Client: How does a small helical binder grip a site where greasy leucines and phenylalanines lie among charged side chains? The target is a BlaI/MecI/CopY family transcriptional regulator.

Target: MEKYKLFDAEYKFVSIIWDNEPINSTELVKLCADKLGWKKSTTYTVLKKLCERGILQNKDATVTSLVKREDVQRYESRAVLEKTFDGSLPKFLTAFLSGRKLSEQEAEELKRIIEEAVK

Starting minibinder: NASSSAASWTREELIANIRLGFRVAGIDPDVFEEHRRRIERSDPSEYDEIYGQAVPVVFARLREMLRAQ

Predicted complex (target, then binder):
């Protein structure tokens, strides 16, 4: 679902909102200058774009999120798996674990992961 | 038991691998940044331990996401 897609800079911006919401747009500008090095115009441009996408809401200069951090994180996980590993959890696991022996506990947890994926 | 001879990670390789694992597992980028800073201040002899600690974090989150589906 494309509505959860956030580029790296957008993700950092929305994270500031998740950590501070509800937040006045003037205070948001100050936080983005401090944490991201953004100009005021950049903050308002990105804020407007993400409001138009239905990700954020700016009502009476109060900014809130309309999507959960967890939903964005889940979207990113699926997108990386699909793009980089053709949706294949085994391909990801092979790359992530390459060159390392698994402990008995890690092997057991991996078996459970695979079982959940096969259903 | 524990042996320092098993480590073959460069700093860059370890960071890239953990970042990839965290992204696939849907882990918050801020959690990754904490691991990145830890790696940058750590001696290479600690890299295998850091990697080994990251694996169960990735596995736990993958399992949670699969169960939620």
């Amino acid at each position: 679902m494309e509505k959860y897609k956030l580029f790296d800079a957008e993700y950092k911006f929305v994270s500031i909102i998740w950590d501070n919401e509800p937040i006045n747009s003037t205070e948001l500008v100050k936080l983005c200058a401090d944490k991201l090095g953004w100009k005021k115009s950049t903050t308002y441009t990105v804020l407007k774009k993400l409001c138009e996408r239905g990700i954020l809401q700016n009502k009476d200069a109060t900014v809130t999120s309309l999507v959960k951090r967890e939903d964005v994180q889940r979207y990113e996980s699926r997108a990386v798996l699909e793009k980089t590993f053709d949706g294949s959890l085994p391909k990801f696991l092979t790359a992530f674990l390459s060159g390392r022996k698994l402990s008995e506990q890690e092997a057991e947890e991996l078996k459970r992961i695979i079982e959940e994926a096969v259903k | 038991n524990a042996s320092s001879s098993a480590a073959s990670w460069t700093r860059e390789e370890l960071i890239a691998n953990i970042r990839l694992g965290f992204r696939v597992a849907g882990i918050d980028p801020d959690v990754f940044e904490e691991h990145r800073r830890r790696i940058e201040r750590s001696d290479p002899s600690e890299y295998d331990e850091i990697y080994g600690q990251a694996v169960p974090v990735v596995f736990a989150r993958l399992r949670e996401m699969l169960r939620a589906q």

Consultant: It has to cover the nonpolar surface while giving nearby polar groups partners or access to water. Every structure and outcome here is predicted, and none comes from a binding experiment.

Client: The first candidate is Glu33Asp, in the binder's second helix. Glu33 has no lasting contact with the target.

Consultant: Predicted affinity is essentially unchanged. Asp33 forms a salt bridge with the target's Lys12, but an exposed ion pair may gain little over being in water. The starting design remains the running best.

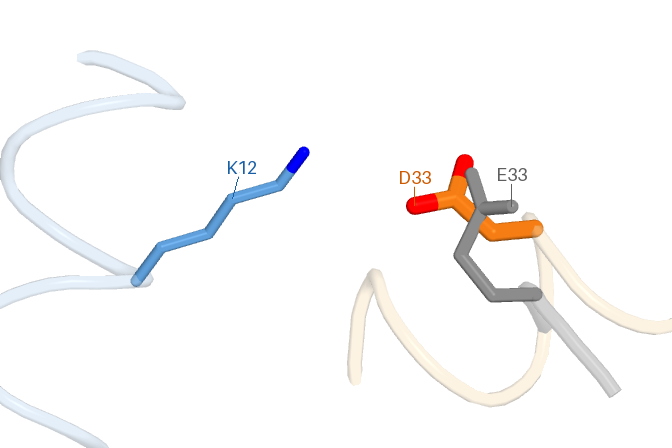
Glu33Asp beside Lys12, with the old side chain gray, the new one orange and target residues blue. Here and below, any dashes link polar atoms that lie close in one sampled model; the description keeps to bonds found in a majority of the models.

Client: What about Leu20Lys with Gln69Leu? Leu20, in the first helix, rests against the target's Phe85, while Gln69, at the tail, grazes its Arg78.

Consultant: The pair scores far below the start, and the binder has no reliable placement. Burying a charge against an aromatic patch is the likely cost, though the mutations aren't separated.

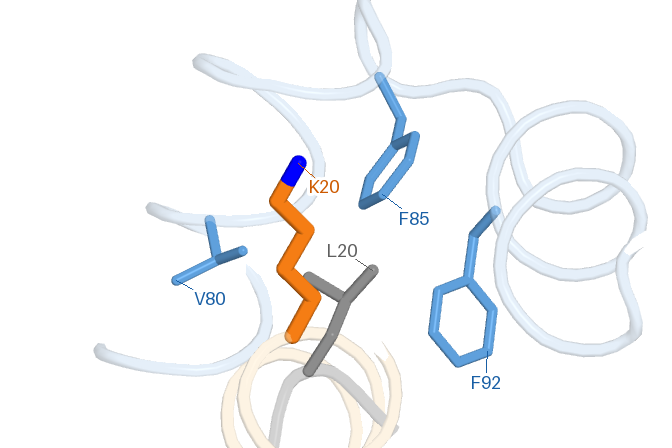
Leu20Lys with the target's Val80, Phe85 and Phe92.

Client: And Leu20Thr with Arg23Ile? Leu20 meets that same Phe85; Arg23 lies against the target's Val80 and forms a salt bridge with its Glu76.

Consultant: Predicted affinity rises, making this the running best. Thr20 touches both Phe85 and Phe92, and Ile23 sits against Glu76 and Val80 without the salt bridge. Compact, branched side chains may fit this surface better, but neither mutation can take the credit alone.

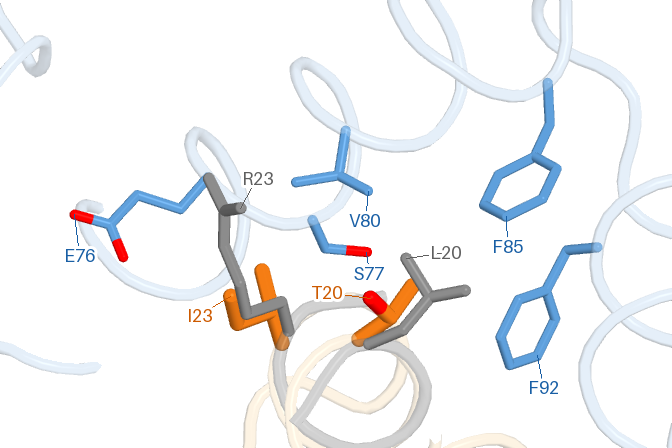
Leu20Thr and Arg23Ile with the target's Glu76, Val80, Phe85 and Phe92.

Client: Next is Asn17Arg, also in the first helix. Asn17 touches the target's Phe96 and hydrogen-bonds to its backbone.

Consultant: The modelled interaction gets stronger, and Arg17 joins Thr20 and Ile23 in the running best. It keeps the Phe96 contacts and adds hydrogen bonds to the backbone of Ala95 and Ser98. A target helix ends here, and arginine's long reach and positive, donor-rich tip probably suit the exposed carbonyls.

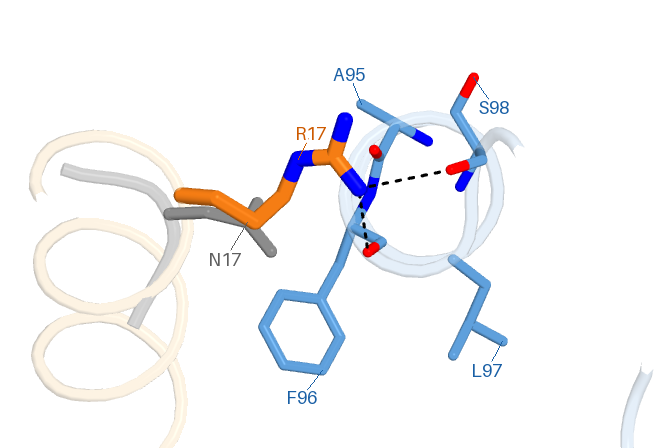
Asn17Arg with the target's Ala95, Phe96, Leu97 and Ser98.

Client: What does Gly52Tyr do? Gly52, in the third helix, only brushes the target's Arg100 and Glu106.

Consultant: It is computed to be unfavorable. Tyr52 lies against Arg100, but the binder's Val55 loses that residue and its Leu66 loses the target's Glu116. The bulky ring may nudge the helix out of position.

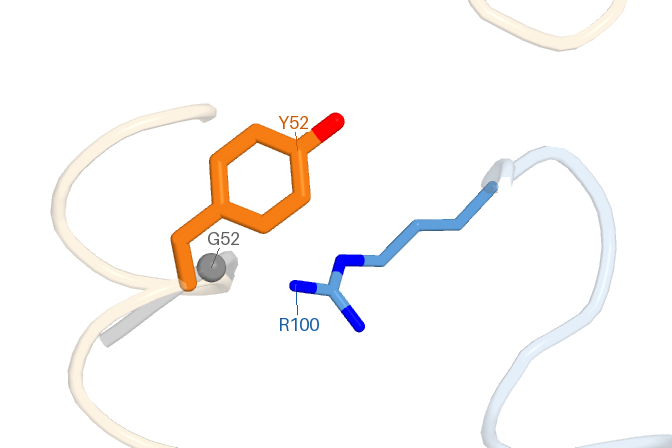
Gly52Tyr with the target's Arg100.

Client: And next door, Tyr51Thr? Tyr51 hydrogen-bonds to the backbone of the target's Phe96 and leans on its Arg100.

Consultant: Predicted affinity falls. Thr51 hardly reaches Arg100 and appears too short for the hydrogen bond. The binder's Asp48 gains a salt bridge with Arg100, evidently not enough to compensate.

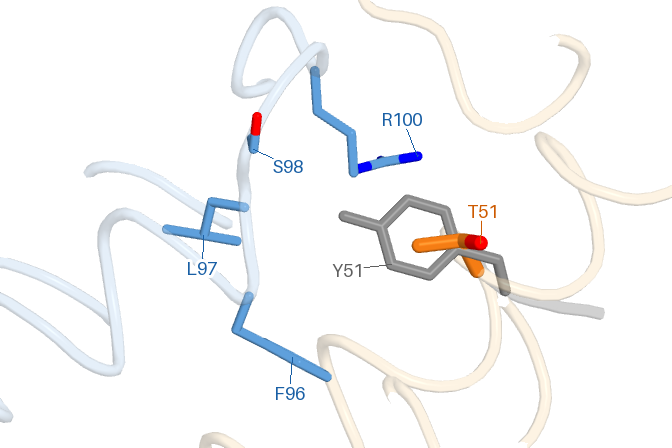
Tyr51Thr with the target's Phe96, Leu97, Ser98 and Arg100.

Client: How about Arg67Lys, near the end of the third helix? Arg67 rests against the target's Glu116.

Consultant: It scores level with the running best, which keeps Arg67. Lys67 makes the same contact, so either long, positive side chain seems adequate.

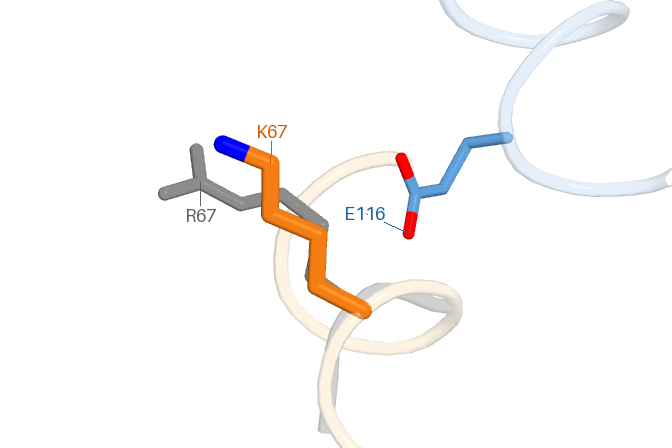
Arg67Lys with the target's Glu116.

Client: Then Ile27Leu with Phe59Ala. Ile27, in a loop, skims the target's Gln73. Phe59, in the third helix, nestles among its Leu97, Glu106, Glu109, Leu110 and Ile113.

Consultant: The modelled interaction gets much weaker. Leu27 stays marginal, while Ala59 has only faint contact with Glu109, Leu110 and Ile113. Emptying that largely nonpolar pocket is the likelier cause, although both mutations could contribute.

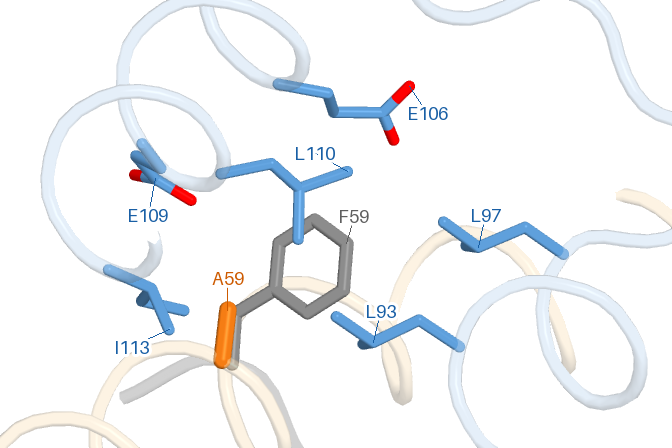
Phe59Ala with the target's Leu97, Glu106, Glu109, Leu110 and Ile113.

Client: What of Arg17Pro with Thr20Val? Arg17 bonds to the target's backbone around Phe96, and Thr20 touches its Phe85 and Phe92.

Consultant: Together they are computed to be strongly unfavorable, with no dependable binding arrangement. Proline cannot donate those hydrogen bonds and tends to disrupt helices, a plausible explanation that leaves valine's share unknown.

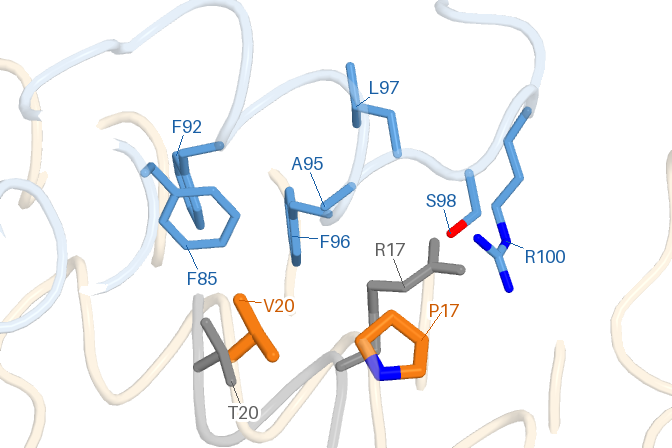
Arg17Pro and Thr20Val with the target's Phe85, Phe92, Ala95, Phe96 and Ser98.

Client: And Phe59Leu alone, where the ring occupies the pocket between the target's Leu97 and Ile113?

Consultant: Predicted affinity holds about steady, and Phe59 stays. Leu59 retains Glu106, Leu110 and Ile113 while giving up Leu97 and Glu109. The pocket seems to need nonpolar bulk more than an aromatic ring.

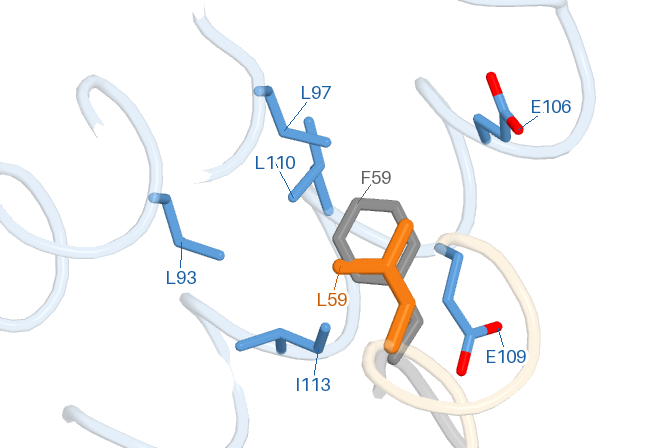
Phe59Leu with the target's Leu97, Glu106, Glu109, Leu110 and Ile113.

Client: Now Thr20Val with Arg63Gly. Thr20 meets the target's Phe85 and Phe92. Arg63, in the third helix, forms a salt bridge with its Glu109 and lies against Ile113 and the like-charged Arg112.

Consultant: This candidate scores far below the running best. Val20 keeps only Phe85, and Gly63 scarcely meets Ile113. Glycine removes the salt bridge and may loosen the helix, but the loss could come from either position.

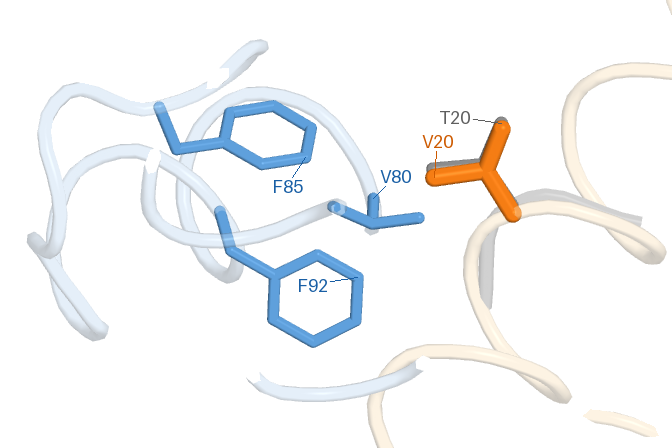
Thr20Val with the target's Val80, Phe85 and Phe92.

Client: What about Arg17Ile with Ile23Val? Arg17 bonds to the backbone of the target's Ala95, Phe96 and Ser98; Ile23 touches its Glu76 and Val80.

Consultant: Predicted affinity falls sharply. Val23 keeps the same partners, and Ile17 still touches Phe96 but makes none of the hydrogen bonds. That points toward position 17, without clearing the smaller valine.

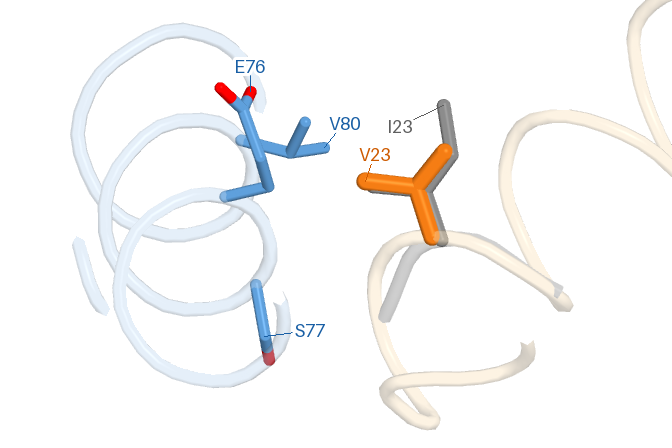
Ile23Val with the target's Glu76, Ser77 and Val80.

Client: At the binder's ends, what do Ser4Met and Gln69Asn do? Ser4 just grazes the target's Gly99, and Gln69 its Lys119.

Consultant: The modelled interaction gets weaker. Met4 remains peripheral, and Asn69 gains a hydrogen bond to the target's Arg74. These contacts don't explain the decline.

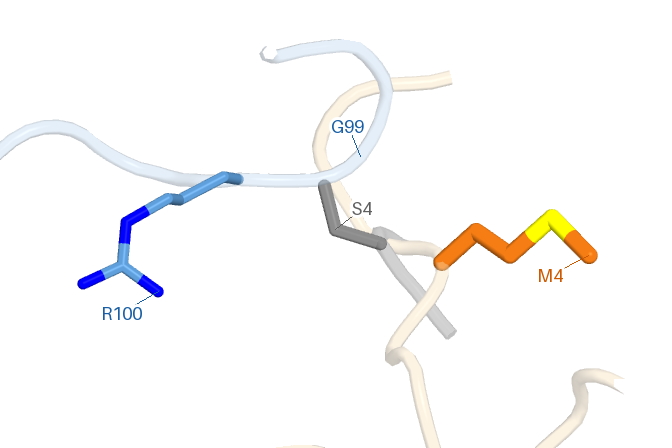
Ser4Met with the target's Gly99 and Arg100.

Client: And Ser4Tyr by itself, replacing that light touch on the target's Gly99?

Consultant: It scores below the running best. Tyr4 finds no stable partner on the target. Extra bulk seems to buy nothing here, though why it costs something is unclear.

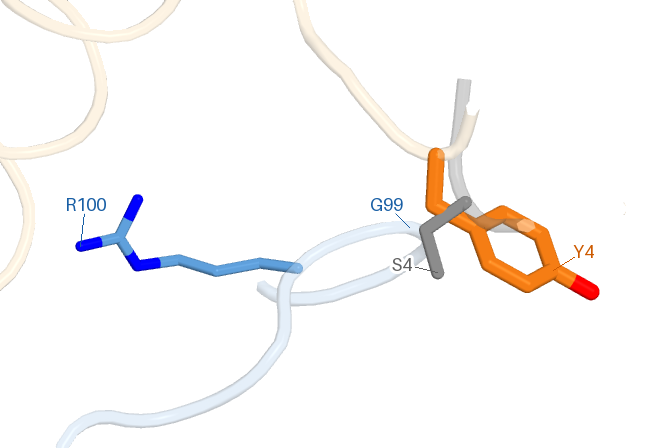
Ser4Tyr with the target's Gly99 and Arg100.

Client: What happens with Arg17Asn and Leu62Val? Arg17 holds the target's backbone at Ala95, Phe96 and Ser98, and Leu62, in the third helix, touches its Leu89 and Ile113.

Consultant: The combination is computed to be very unfavorable. Asn17 bonds only to Phe96, and Val62 keeps Leu89 but loses Ile113. Asparagine already scores below arginine in the earlier single mutation, and shortening Leu62 may add to the loss.

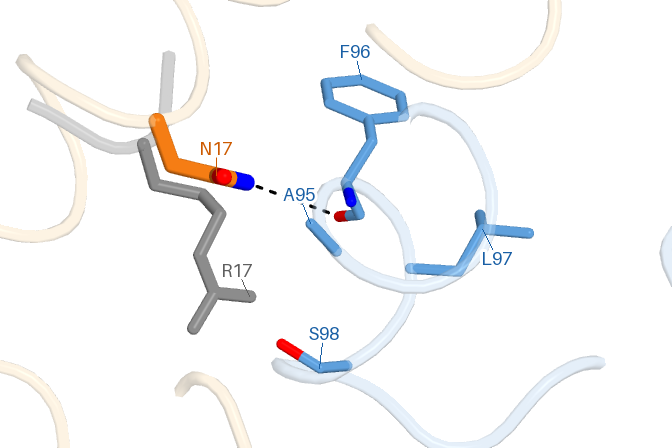
Arg17Asn with the target's Ala95, Phe96, Leu97 and Ser98.

Client: And Phe59Pro with Arg63Met? Phe59 fills the pocket by the target's Leu110 and Ile113, and Arg63 pairs with its Glu109.

Consultant: Predicted affinity falls steeply, and no trustworthy complex emerges. Proline probably distorts the third helix and underfills the pocket, while methionine cannot form the salt bridge. Their separate effects are unknown.

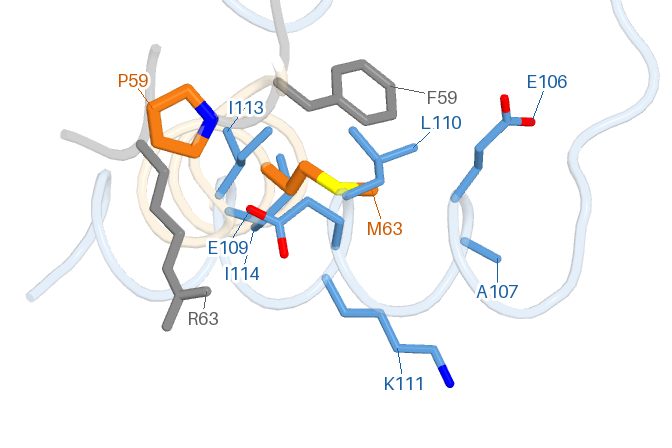
Phe59Pro and Arg63Met, overlaid on the earlier design's pose, with the target's Glu106, Glu109, Leu110 and Ile113.

Client: Which design comes out best overall?

Consultant: The one carrying Leu20Thr, Arg23Ile and Asn17Arg. It scores far above the start, and its interface is predicted with confidence.

Final design: NASSSAASWTREELIARIRTGFIVAGIDPDVFEEHRRRIERSDPSEYDEIYGQAVPVVFARLREMLRAQ

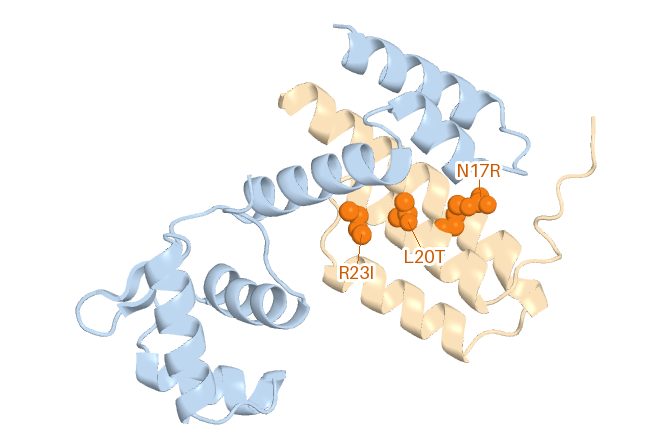
The final complex, with the target pale blue, the binder pale orange and side chains that differ from the start as orange spheres.

Client: So what does this target want from a binder?

Consultant: In the binder's first helix, the predictions favor a long hydrogen-bond donor at 17, with arginine reaching the target's backbone at Ala95, Phe96 and Ser98. They favor Thr20 and Ile23 as a pair, compact and uncharged, over the target's Val80, Phe85 and Phe92.

In the third helix, they favor Tyr51 for its reach to the target's Phe96 backbone, glycine over tyrosine at 52, and phenylalanine or leucine at 59 against its Leu110 and Ile113. The binder's Leu62 and Arg63 look worth keeping, though they change only in paired mutations. Arginine and lysine serve equally at 67.

The predictions suggest avoiding proline in the contact helices, a buried charge at 20, a tiny side chain at 59 and bulk at 4. They also show that a new salt bridge or hydrogen bond at the rim need not improve a design.